Sequential substitutions in a minibinder to an actinomycete XRE-family transcriptional regulator

The target was a DNA-binding XRE family transcriptional regulator from Actinomycetes; the sequence used may be one domain of it.

Target sequence: MTPVPGPYAYLAALLETQLPALLKDERRRRGLSQRAAAHQIGVSYSTICRIENGHDCALSNAAAVLRWLEEQP

Starting binder sequence: QNIEERIEKIKEAVLEFLKENITDEEVLEELEQKFKKEFQDIIKSKLSDREAIIKALKIVVKFIEIVAAYKNQ

Predicted starting complex, target first:
Amino acid sequence: MTPVPGPYAYLAALLETQLPALLKDERRRRGLSQRAAAHQIGVSYSTICRIENGHDCALSNAAAVLRWLEEQP
Amino acid sequence: QNIEERIEKIKEAVLEFLKENITDEEVLEELEQKFKKEFQDIIKSKLSDREAIIKALKIVVKFIEIVAAYKNQ
Repeated sequence: MTPVPGPYAYLAALLETQLPALLKDERRRRGLSQRAAAHQIGVSYSTICRIENGHDCALSNAAAVLRWLEEQP
Repeated sequence: QNIEERIEKIKEAVLEFLKENITDEEVLEELEQKFKKEFQDIIKSKLSDREAIIKALKIVVKFIEIVAAYKNQ
């Protein structure tokens, strides 16, 4: 039995599905390794790896990545 | 699905979640108007699909943090 997700679950899933590609594409566009990107974003290397692989992401980590995505290189 | 439809769907989920979680009518109205405007501004700004989705996701993160803070008071 699979209940229809509520609005919170929908929004959380949206973050998890969109963030990996956005991060990976921009990191590669800037010519950065995952470790170098983690340094610029201010999160751990393992956090970048988890996000790019579609694993769960704490909101503070999502916020940091999104802030970095909007910054000019 | 075009970017305007995606942003509208995200907006609807945010507004629905506010109604489910904010019991103070004055606070609810204030937040509804705030977030409606933020999403409308994205749509009107003629951003690229990438820029629009990044901005919408930042709103979602801010929104989740605000609701979490409200429920902890």

All structures and binding outcomes reported here were computed by models; none was measured in an experiment.

Step 1 combined E12N and E16A, both in helix 1 of the binder. Bottom line on the pair: predicted binding was essentially unaffected, and the parent was kept. E12 had no steady contact with the target, and neither did N12. E16 had lain against the target's P7, and A16 still did. The contact between the binder's K9 and the target's Y10 was lost. Since P7 is uncharged, the carboxylate at position 16 probably contributed little there, which would fit the flat result.

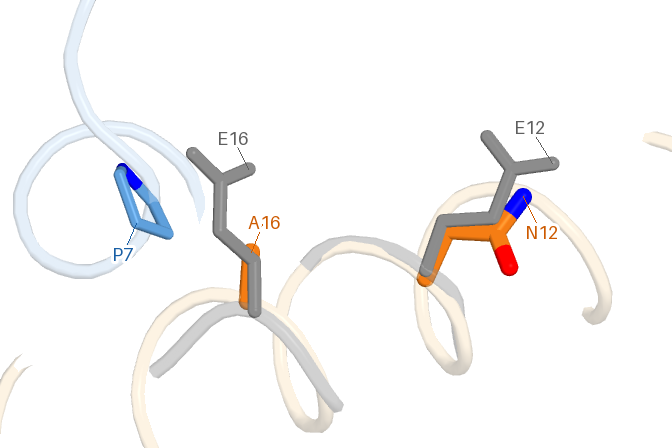
Close-up of E12N and E16A, with the old side chain in gray, the new one in orange and the target's P7 in blue. Only one of the repeated predictions is pictured each time, with dashes for its possible hydrogen bonds; the text counts only contacts that most of the models share.

Step 2 combined R6S in helix 1 with V61F in helix 3. Binding to the target after both substitutions was predicted to be greatly reduced, so the parent stayed. In the parent, R6 formed a hydrogen bond to the target's Q18, and V61 sat against L15 and A63. With S6 and F61 in place, the model could not settle on a reliable arrangement, so no new contacts can be described. The much larger phenylalanine may have been too bulky for the space V61 had filled, but the two changes were not separated.

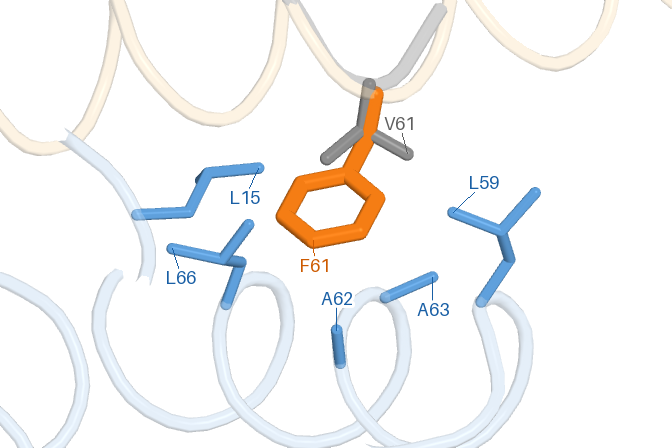
Close-up of V61F, with the target's L15, L59, A62, A63 and L66.

Step 3 combined V60F and I64W, both in helix 3. The affinity of this variant for the target was estimated to be lower than that of the parent, which was retained. V60 had touched the target's L11 and L15; F60 kept only L11. I64 had touched Y8 and L59, and W64 held both while adding L11 and A12. The tryptophan's broader contact did not rescue the design. Two large aromatic rings may be hard to fit side by side here, though the contacts do not show which one did the harm.

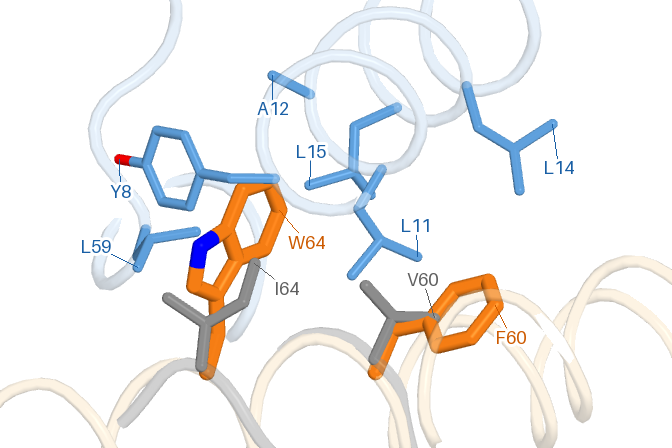
Close-up of V60F and I64W, with the target's Y8, L11, A12, L14, L15 and L59.

Step 4 made R50P in helix 3. In the models, the P50 form of the binder gripped the target about as tightly as the parent, which was not replaced. R50 had formed a salt bridge with the target's E26, whereas P50 had no steady contact. The likely reading is that this salt bridge added little to predicted binding. Proline is generally a poor helix residue, so the absence of a penalty is surprising, and the contacts do not explain it.

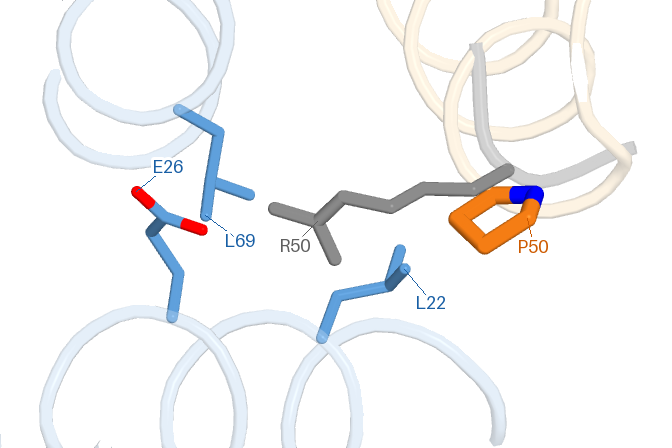
Close-up of R50P, with the target's L22, E26 and L69.

Step 5 made I54L in helix 3. With this substitution, binding would probably be compromised, according to the prediction, and the parent was kept. I54 had rested against the target's L22, L69 and E70; L54 kept the two leucines but lost E70. The neighboring binder residue K55 also lost its salt bridge with E70. Leucine is as greasy as isoleucine but differently branched, so shape, rather than polarity, is the probable issue.

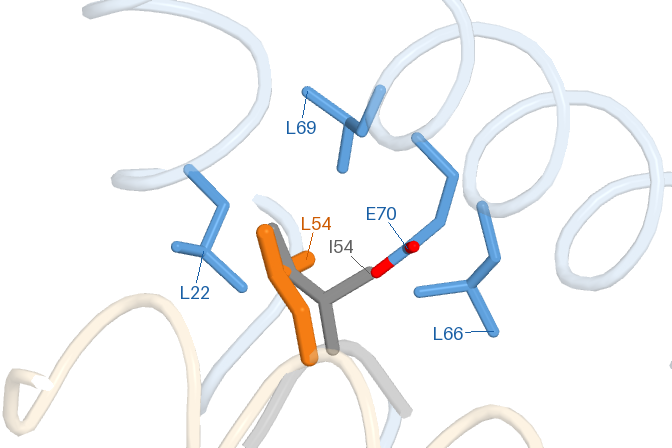
Close-up of I54L, with the target's L22, L66, L69 and E70.

Step 6 combined A13N in helix 1 with I64M in helix 3. After these substitutions, the predicted affinity for the target was much higher, and the double variant became the new parent. A13 had touched the target's Y10 and L11; N13 kept both and added P7. I64 had touched Y8 and L59, while M64 reached Y8, L11, A12, L15 and L59. The binder's V61 and E65 also gained contact with L59. Methionine's long, flexible, nonpolar side chain plausibly suits this greasy surface, but the gain belongs to the pair, as neither change was tried alone.

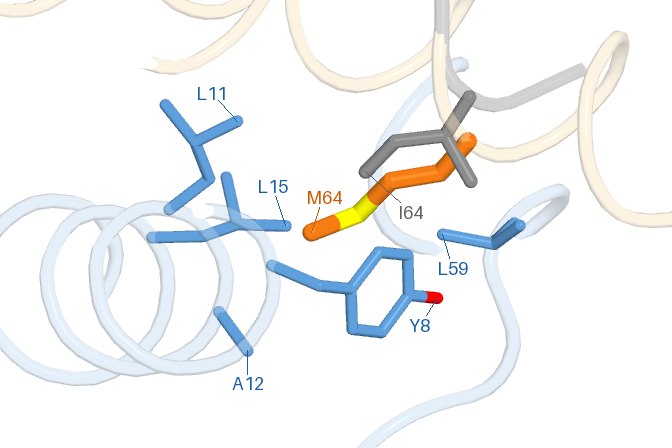
Close-up of I64M, with the target's Y8, L11, A12, L15 and L59.

Step 7 combined R6L in helix 1 with E51M in helix 3. Bottom line on this pair: predicted binding improved, and both substitutions were carried forward. By this stage R6 had only a marginal contact with the target's Q18, and L6 made equally slight contact with Y10 and L14. E51 had no steady contact, whereas M51 lay against E70. Elsewhere, the binder's I10 gained L11 and E20 lost P7. Removing a negative charge from the neighborhood of the acidic E70 may have helped, but the two effects cannot be separated.

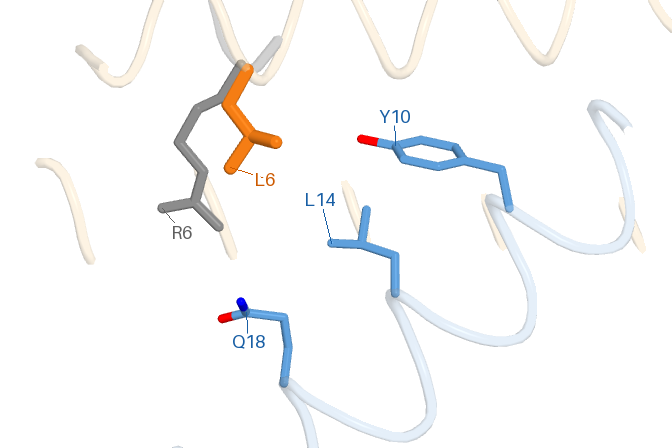
Close-up of R6L, with the target's Y10, L14 and Q18.

Step 8 made E65Q in helix 3. Binding to the target after this substitution was predicted to be practically unchanged, and the parent stayed in place. Both E65 and Q65 rested against the target's L59. Around them, the binder's E20 gained P7 and I53 gained L22, while F63 lost Y8. Glutamine is close to glutamate in size but uncharged, so the charge at this position probably matters little.

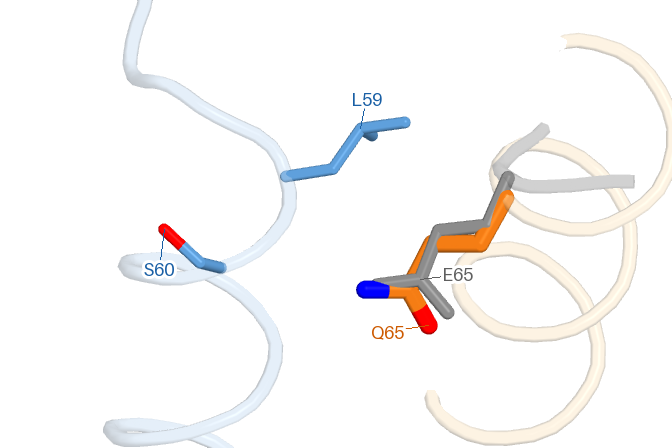
Close-up of E65Q, with the target's L59 and S60.

Step 9 combined E16Y in helix 1 with L57A in helix 3. The variant's affinity for the target was estimated to be far lower than that of the parent, which was retained. Y16 kept the contact with the target's P7 that E16 had made. L57 had been in contact with L14, L15 and L66, but A57 reached only L66. The binder's V60 and M64 each gained L15, without making up the deficit. Loss of nonpolar bulk at position 57 is the likelier cause, although E16Y was present too.

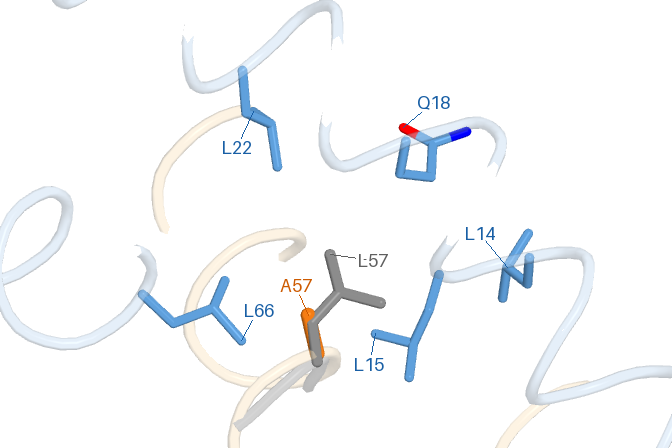
Close-up of L57A, with the target's L14, L15, Q18, L22 and L66.

Step 10 made V61L in helix 3. The L61 form of the binder was predicted to grip the target less tightly, and the parent was kept. V61 had touched the target's L15, L59 and A63. L61 kept L15 and A63, added A62 and L66, but gave up L59, and the binder's E65 lost L59 as well. The larger side chain thus gained neighbors without a benefit, which suggests that the more compact valine fits better.

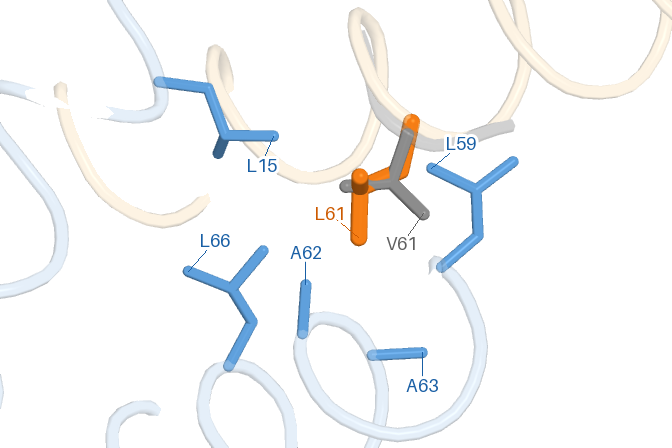
Close-up of V61L, with the target's L15, L59, A62, A63 and L66.

Step 11 made V60Y in helix 3. If this substitution were made, binding would probably be badly compromised, according to the models, so the parent remained. V60 had touched only the target's L11. The Y60 side chain formed a hydrogen bond to the backbone of P7 and lay against Y10, L11 and L14. However, the binder's I10 lost L11, and N13 lost both P7 and L11, while F17 gained G6 and I53 gained Q18 and L22. The bulky tyrosine probably displaced helix 1 contacts worth more than its own.

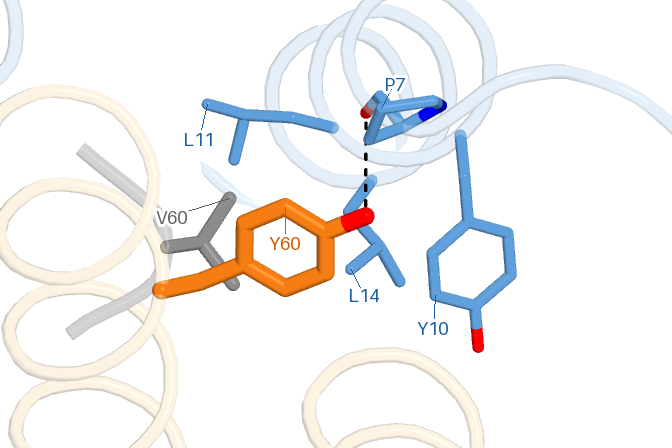
Close-up of V60Y, with the target's P7, Y10, L11 and L14.

Step 12 made V61D in helix 3. After this substitution, the predicted affinity for the target was far lower, and the parent was retained. V61 had been in contact with the target's L15, L59 and A63; D61 had no steady contact with the target. A negatively charged side chain is poorly suited to such nonpolar surroundings, which is the probable reason for the large loss.

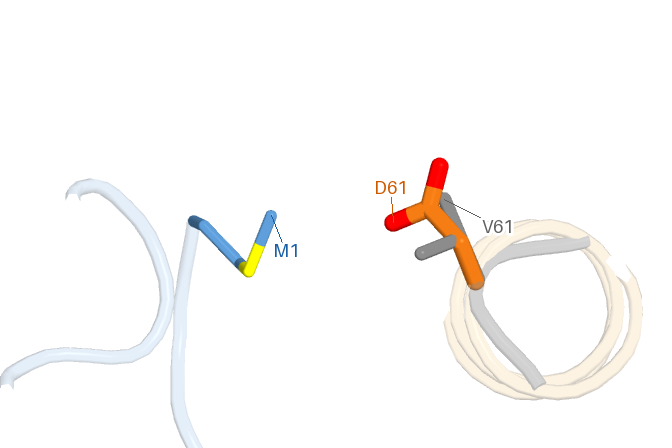
Close-up of V61D, with the old binder laid onto the new pose and the target's M1 drawn.

Step 13 combined K55E and E65D, both in helix 3. Bottom line on the pair: poorer predicted binding, and no change of parent. K55 had formed a salt bridge with the target's E70, whereas E55 placed a like charge near it. D65, shorter than E65, made only fleeting contact with L59. The binder's I10 lost L11, I54 lost E70 and F63 lost Y8, while V60 and M64 gained L15. Repulsion between E55 and E70 is a reasonable explanation, but E65D may have contributed.

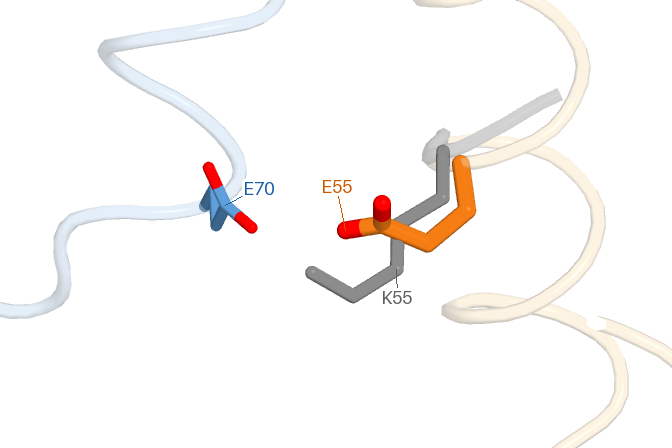
Close-up of K55E, with the target's E70.

Step 14 combined I54F and K58N, both in helix 3. Binding to the target after these substitutions was predicted to be strongly reduced, and the parent was kept. I54 had touched the target's L22, L69 and E70; F54 held the leucines but not E70. K58 had contacted L66 and E70 and formed a salt bridge with E70, which N58 replaced with a hydrogen bond. The binder's V61 gained L66. Loss of the positive charge facing E70 may have cost binding, as may the bulkier ring at position 54.

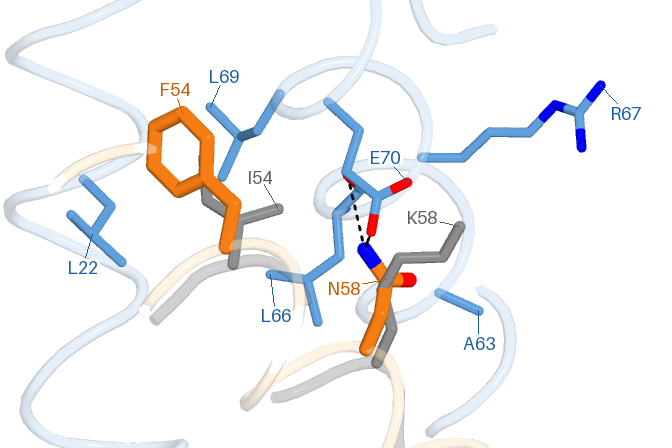
Close-up of I54F and K58N, with the target's L22, A63, L66, R67, L69 and E70.

Step 15 combined I10L in helix 1 with F63R in helix 3. This variant's affinity for the target was estimated to be lower than that of the parent, which was not replaced. I10 had touched the target's L11 and L14, and L10 kept only L14. F63 had lain against Y8 and L11, but R63 had no steady contact. The binder's F17 gained L11 and E20 gained P7. Exchanging a nonpolar aromatic ring for a charged side chain is the more obvious liability, though the changes were not tested apart.

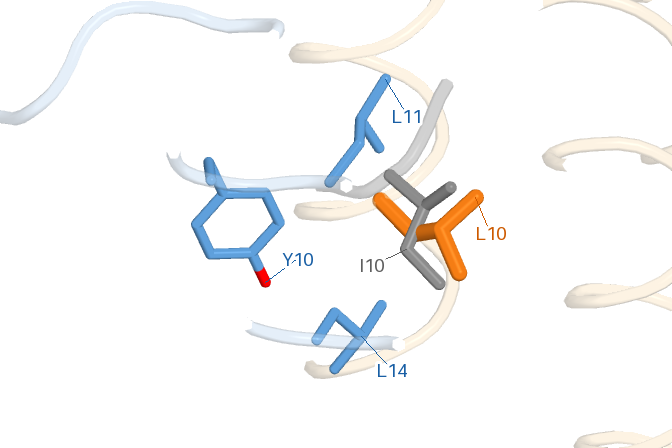
Close-up of I10L, with the target's Y10, L11 and L14.

Step 16 made V14I in helix 1. The I14 form of the binder was predicted to grip the target more tightly, and the substitution was adopted. V14 and I14 both lay against the target's L11, so the listed contacts do not account for the gain. Isoleucine is slightly larger and equally nonpolar, and may simply cover more of the leucine.

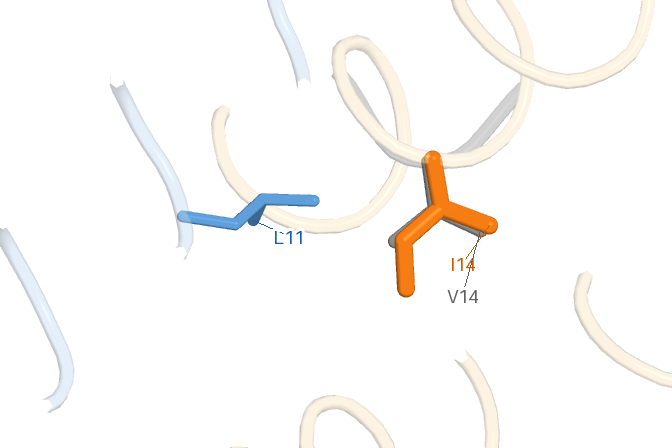
Close-up of V14I, with the target's L11.

The best design overall was this last one, carrying R6L, A13N, V14I, E51M and I64M. Its predicted binding was far better than that of the starting binder.

Final binder sequence: QNIEELIEKIKENILEFLKENITDEEVLEELEQKFKKEFQDIIKSKLSDRMAIIKALKIVVKFMEIVAAYKNQ

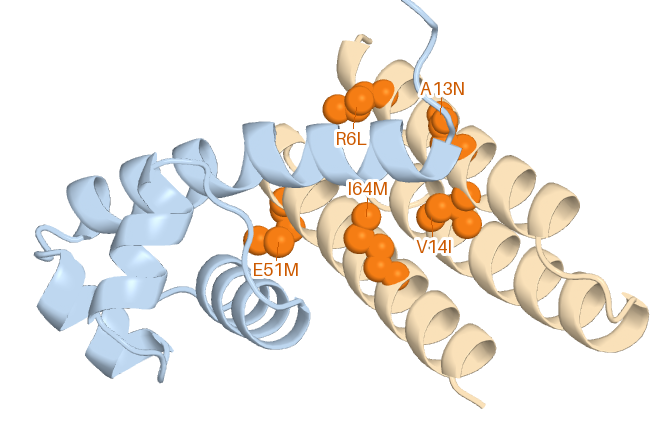
The whole final complex, with the target in pale blue, the binder in pale orange and the side chains that differ from the start as orange spheres.

Taken together, the predictions favor a binder that covers the target's greasy surface with well-fitted nonpolar side chains from helices 1 and 3. Position 61 gives the clearest lesson: it favors valine, since leucine and aspartate were each worse alone, and phenylalanine was much worse alongside R6S. Position 60 also favors valine over large aromatics; tyrosine alone was costly despite its new contacts. Isoleucine suits position 54, and leucine's bulk appears important at position 57. Isoleucine at 14 was favored on its own, whereas methionine at 64 and asparagine at 13 are supported only as a pair, as are leucine at 6 and methionine at 51. I10 and F63 are best kept, although they were challenged only together.

Near the target's acidic E70, the predictions favor lysines at 55 and 58, with the caution that each was replaced only alongside another residue. Not every charge matters: R50 lost its salt bridge with E26 at no predicted cost, and E65 tolerated glutamine. What to avoid is a charge buried among the target's leucines, an acidic group facing E70, and extra bulk where valine already fits. New contacts alone are a poor guide, because several variants gained them and were still predicted to bind less well.